Changing a minibinder against an RNA-binding protein from Thermoprotei

Target sequence: MRIHQEEGIQTQRCGETSKEKITEKIHGRADVNIGKKGVTQEVVDEIKKRLEKEGLLKIKINKNIYVQEGISIDEFARILAQKTDSEVIDIRGRTIIIAKRK

Starting binder: QLQLEGLSDRQFDRLISYFSDYSFSRVFRRYRRARRRGRTPSARARFLIEIILFLADDAVAAALQ

Predicted starting complex, target first:
């Protein structure tokens, strides 16, 4: 009789990219702030790098740049996700949560 | 990278058509209208268009080819 033993303290404590991590992000501080300079290649590269390491990012957008006159937050999120090869998880106010594409 | 001032009216028309399902296409229309009337387009419109041209660069290149 073979005994199959799977032991993992870290498995039980390893957070998955789950509702719990997303909820934590929603209530936490932004990881990246997009300010008056807009989005530069340096910002895109930072986002891509951090997504590779962390899987999930919260991005906050300067209020006077994007909301009232020309681009909706939904549209901004969509084109940003395309540029960073990521998926949009949540959009609230002026914040976007994106995840590494599977 | 595309320079906004170097885009012809025809190129603007292609961008407006390509992005017609996006609400921000009206920023492109507003910019083109000001330019065609000989007026200085707003700095905010210019800034937003430049962000869009940068972020959606592959789509812009396809629309203008």

All structures and effects on binding described here are computed estimates, and none was measured.

Trial 1. Phe54Met and Asp57Tyr, both in helix 3 of the starting binder, were predicted to diminish binding sharply. In the parent, Phe54 lay against the target's Val39, Thr40, Gln41, Val44 and Lys83, while Asp57 formed a salt bridge with that lysine. The variant could not be placed reliably on the target. Losing the ring, the negative charge or both may have been responsible.

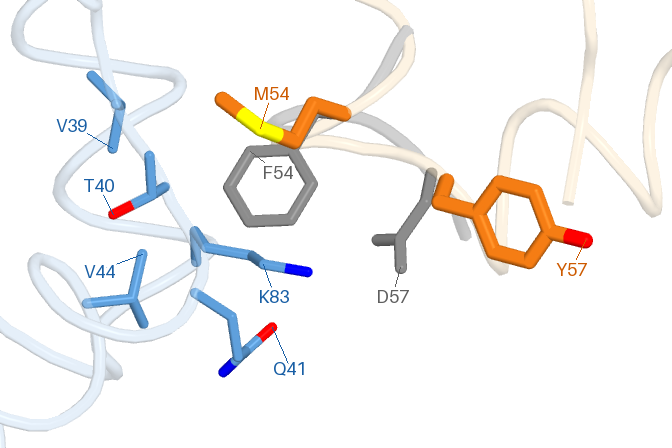
Phe54Met and Asp57Tyr overlaid on the parent's pose near target Val39, Gln41 and Lys83, with old side chains gray, new ones orange and target residues blue. Only one of the repeated predictions is pictured each time, with dashes for its possible hydrogen bonds; only those that persist from model to model count as bonds in the text.

Trial 2. With Arg44Lys and Leu55Tyr in helix 3, predicted binding was much weaker. Arg44 had hydrogen-bonded to the backbone of target Asn64 and touched Glu69. Leu55 had sat among the target's Val39, Phe76, Ile79, Leu80 and Lys83, a largely hydrophobic site that tyrosine might overfill. No dependable model of the complex emerged to test that idea.

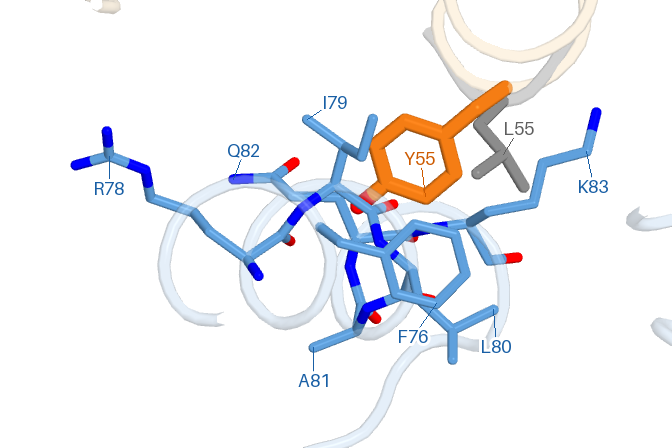
Leu55Tyr overlaid on the parent's pose beside target Phe76, Ile79, Leu80 and Lys83.

Trial 3. Phe24Met in helix 2 and Leu48Ala in helix 3 ranked far lower than the parent. Met24 kept the phenylalanine's contacts with target Ile71 and Glu75 and also reached Ile79. Where Leu48 had met target Ile65, Tyr66 and Ile71, alanine touched only Glu69, and the binder's Arg44 lost its bond to target Asn64. Thinner hydrophobic packing was a possible cause, though neither change could be singled out.

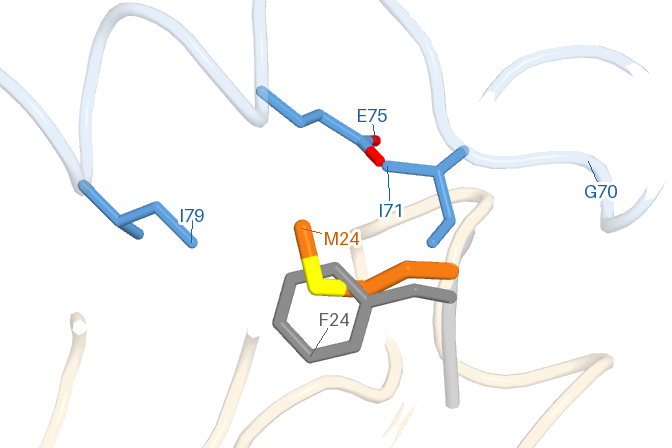
Phe24Met with target Ile71, Glu75 and Ile79.

Trial 4. The variant carrying Arg44Glu and Phe54Glu was expected to be a far weaker binder. Its position on the target was uncertain. One new carboxylate replaced an arginine beside the target's Glu69, where like charges could repel. The other replaced a ring resting on target Val39 and Val44, a nonpolar surface poorly suited to a charge.

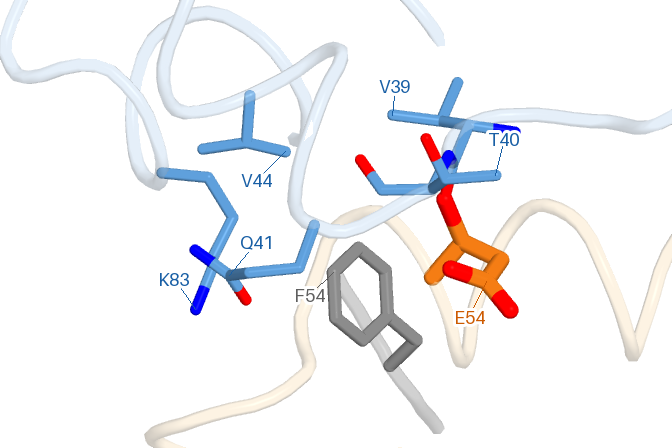
Phe54Glu near target Val39, Gln41, Val44 and Lys83.

Trial 5. Ile51Leu and Phe54Ile ranked far below the parent. Ile51, in helix 3, had contacted the target's Gly38 and Tyr66, one turn from the binder's Phe54. Both replacements were hydrophobic, yet no trustworthy binding arrangement was found. This suggested that shape mattered here as well as greasiness: isoleucine, for example, cannot offer the flat face of a ring.

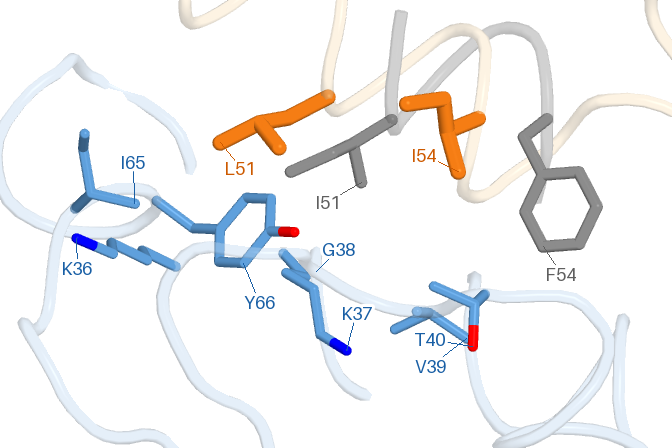
Phe54Ile and Ile51Leu with target Gly38, Val39, Thr40 and Tyr66.

Trial 6. Arg30Thr and Leu55Gln were predicted to diminish binding greatly. Arg30, in helix 2, had only grazed the target's Glu69, whereas Leu55 was nestled against target Phe76, Ile79 and Leu80. An amide would find few hydrogen-bond partners among those side chains, making Gln55 the likelier cause. The modelled complex was too uncertain to confirm this.

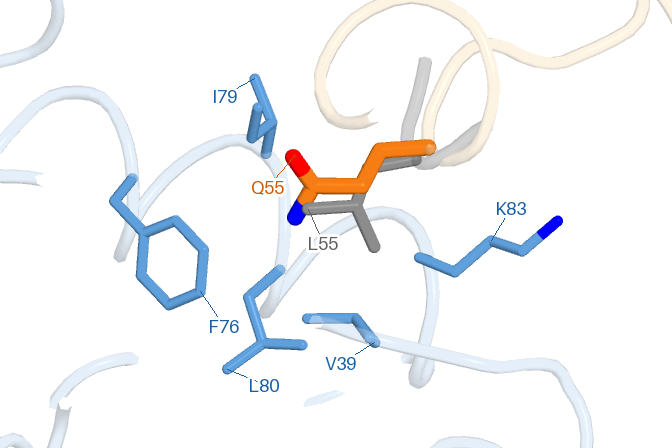
Leu55Gln overlaid on the parent's pose among target Val39, Phe76, Ile79 and Leu80.

Trial 7. For Phe24Leu with Leu48Ile, predicted binding was far weaker. The original residues had both leaned on the target's Ile71, and the variant had no well-defined placement. As in trial 3, changing these two positions together was costly. Loss of the aromatic ring at binder position 24 was common to both trials, although that did not establish it as the cause.

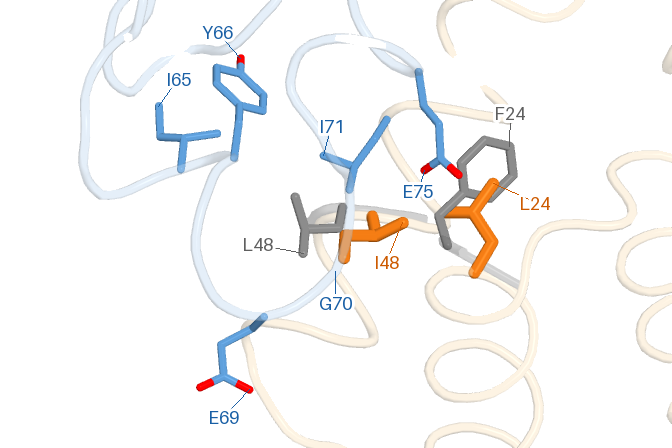
Phe24Leu and Leu48Ile overlaid on the parent's pose near target Tyr66, Ile71 and Glu75.

Trial 8. Leu2Ile and Ile51Gln were predicted to boost binding, and this variant became the parent. Binder position 2, in a loop, had no lasting target contact before or after. Gln51 retained the packing against target Gly38 and Tyr66, and added hydrogen bonds to Tyr66 and the backbone of Val39. An amide can both donate and accept such bonds, so it probably satisfied polar groups that isoleucine could only cover. Elsewhere, the binder's Ala56 gained contact with target Ile79, and its Arg44 let go of target Asn64.

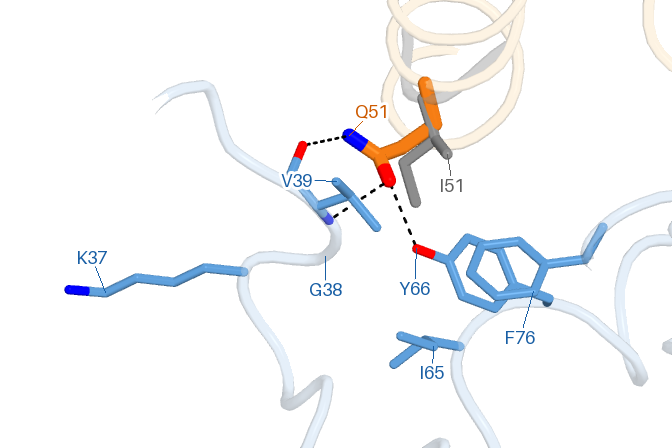
Ile51Gln with target Gly38, Val39 and Tyr66.

Trial 9. Gln3Arg and Gln51Ile ranked lower than the new parent. Neither residue at binder loop position 3 engaged the target consistently. The restored Ile51 touched only target Gly38, giving up the hydrogen bonds to Val39 and Tyr66, while the binder's Phe47 picked up target Lys36. Although a second change again came along, this reversal supported Gln51 as the source of the previous gain.

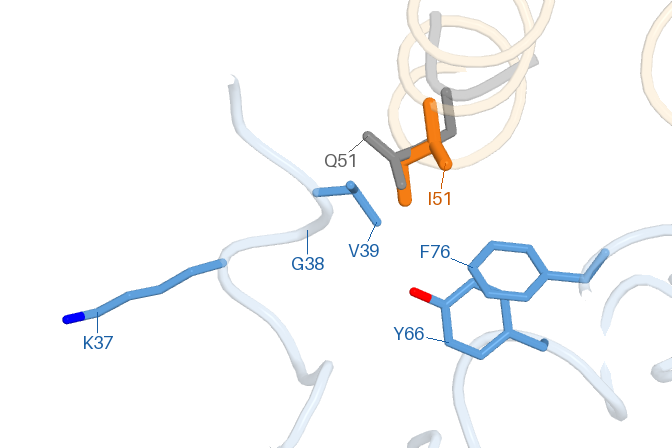
Gln51Ile with target Gly38, Val39 and Tyr66.

Trial 10. Ser23Asn and Leu48Val left predicted binding about the same, and the parent was kept. Ser23, in helix 2, had hydrogen-bonded to the target's Glu75 and Gly70 backbone; asparagine preserved only the bond from its own backbone to Glu75. Val48 exchanged target Tyr66 for Ile65 while staying against Glu69 and Ile71. Nearby, the binder's Ile52 gained target Ile71 and its Leu55 lost target Phe76, among other shifts that may have balanced out.

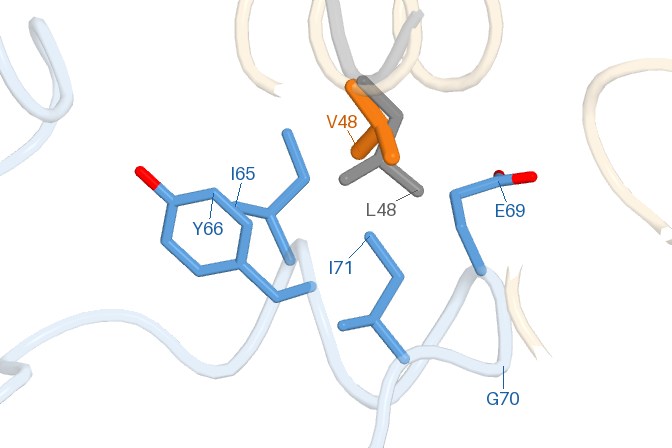
Leu48Val with target Ile65, Tyr66, Glu69 and Ile71.

Trial 11. Leu48Lys with Gln51Phe was expected to make a much weaker binder. No convincing docked structure resulted. Phenylalanine could not reproduce the glutamine's hydrogen bonds and may have been too bulky beside target Gly38. Lysine brought a charge to a position that had faced the target's Tyr66 and Ile71, and the nearby target Glu69 apparently did not rescue the pair.

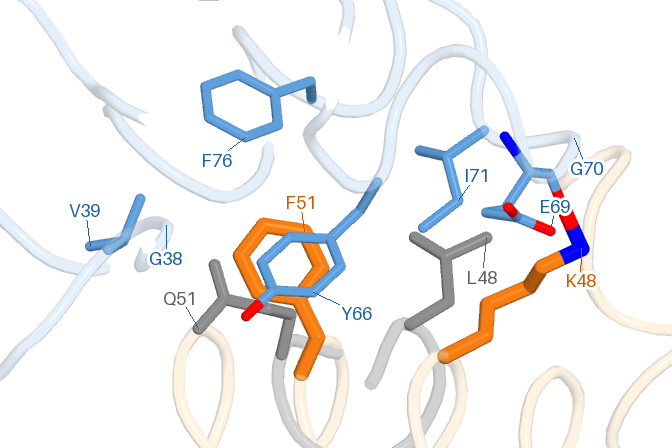
Gln51Phe and Leu48Lys near target Val39, Tyr66, Glu69 and Ile71.

Trial 12. Gln51Tyr and Ala56Ile made predicted binding much weaker. The variant's location on the target was unresolved. Tyrosine can hydrogen-bond, but its hydroxyl sits beyond a rigid ring and seemed unlikely to replace the amide between target Val39 and Tyr66. Isoleucine may also have crowded target Ile79, which the small Ala56 in helix 3 already touched.

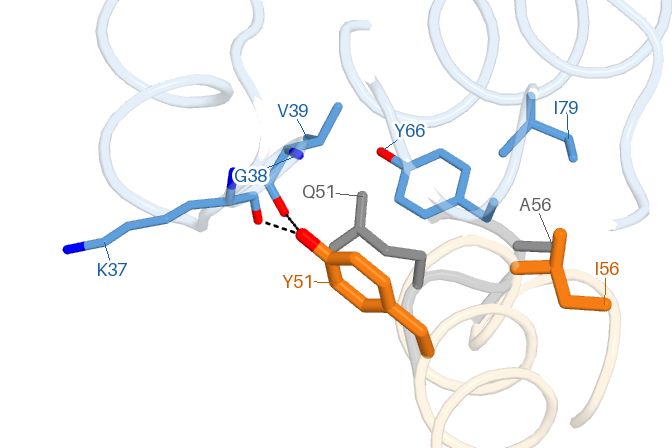
Gln51Tyr and Ala56Ile with target Val39, Tyr66 and Ile79.

Trial 13. Arg44Lys and Leu48Met ranked about level with the parent, which stayed in place. In this parent, Arg44 hydrogen-bonded to target Gln68 and formed a salt bridge with Glu69; lysine merely rested against Glu69. Met48 matched the leucine's contacts with target Tyr66, Glu69 and Ile71. The arginine's polar bonds therefore seemed dispensable, which pointed toward Leu55Tyr as the main problem in trial 2, albeit on a different parent.

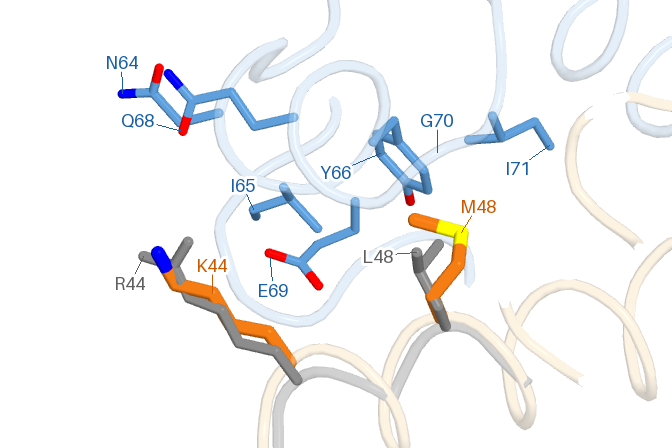
Leu48Met and Arg44Lys with target Tyr66, Gln68, Glu69 and Ile71.

Trial 14. Arg44Leu and Phe47Gln, both in helix 3, were predicted to diminish binding. Leu44 replaced the arginine's polar bonds with simple packing on target Ile65, Gln68 and Glu69. Gln47 kept target Ile65 and hydrogen-bonded to the backbone of Lys36, but lost the ring's contacts with Lys37 and Gly38. The new bond apparently did not make up for losing the aromatic surface, the positive charge or both.

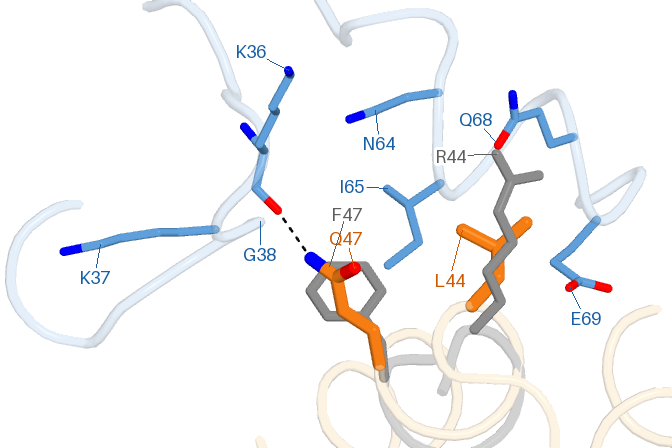
Arg44Leu and Phe47Gln with target Lys36, Gly38, Ile65 and Glu69.

Trial 15. Tyr22Thr with Leu48Ala was expected to be a stronger binder and became the parent. Thr22, in the loop before helix 2, kept contact with target Glu75 but lost the tyrosine's packing and hydrogen bond with Arg78. Ala48 held on to target Glu69 alone, while the binder's Ile52 came against target Ile71. Smaller side chains may have let the helices settle differently, but the contacts did not clearly explain the gain. Leu48Ala had also appeared in trial 3, so its effect probably depended on the accompanying residues, or Phe24Met had caused that decline.

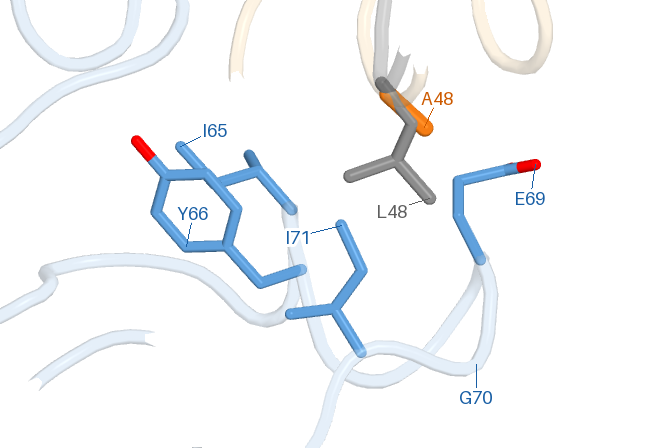
Leu48Ala with target Tyr66, Glu69 and Ile71.

Trial 16. Arg30Phe and Leu55Asp ranked far lower, and the parent was retained. By then Arg30 formed a salt bridge with target Glu69 and a hydrogen bond to its backbone, neither available to a phenyl ring. Aspartate put a charge where leucine had met target Phe76, Ile79 and Leu80, and burying it would probably be costly. The variant yielded no credible complex.

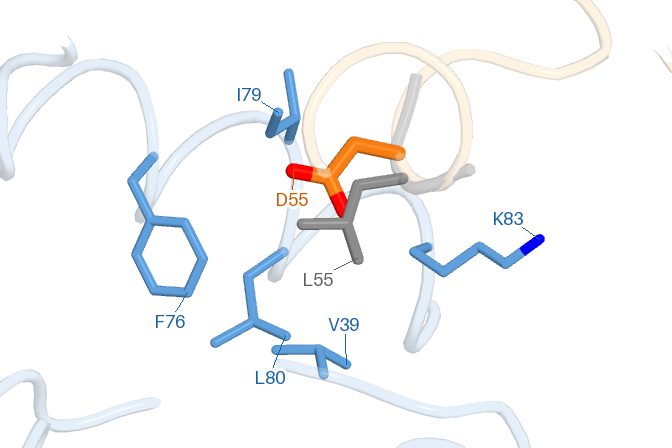
Leu55Asp overlaid on the parent's pose among target Val39, Phe76, Ile79 and Leu80.

The best design came from trial 15 and carried Leu2Ile, Tyr22Thr, Leu48Ala and Ile51Gln. It ranked far higher than the starting binder, with a confidently predicted interface.

Final binder: QIQLEGLSDRQFDRLISYFSDTSFSRVFRRYRRARRRGRTPSARARFAIEQILFLADDAVAAALQ

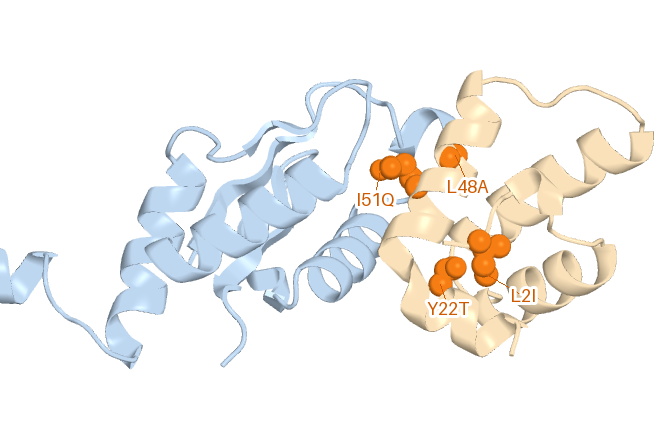
The final complex, with the target pale blue, the binder pale orange and side chains that differ from the start as orange spheres.

For this target, the predictions favored a hydrophobic anchor with a precisely placed polar neighbor. On binder helix 3, that meant leucine at 55 against target Val39, Phe76, Ile79 and Leu80, phenylalanine at 54 against target Val39 and Val44, and glutamine at 51 bonding to target Tyr66 and the Val39 backbone. The best design also kept Phe47 over target Lys37 and Gly38, and Phe24 against target Ile71 and Ile79. Around these, the binder's Ser23, Arg30 and Asp57 paired with target Glu75, Glu69 and Lys83, respectively.

The predictions allowed more freedom at binder position 48, where alanine, valine and methionine each appeared in variants that matched or exceeded their parent. Lysine was tolerated at 44 and threonine at 22. The choices to avoid were polar, charged or bulkier residues at 55, aromatic rings at 51, and removal of the rings at 24, 47 and 54. Because every trial paired two changes, these preferences were inferences from combinations, with the clearest support for glutamine at 51.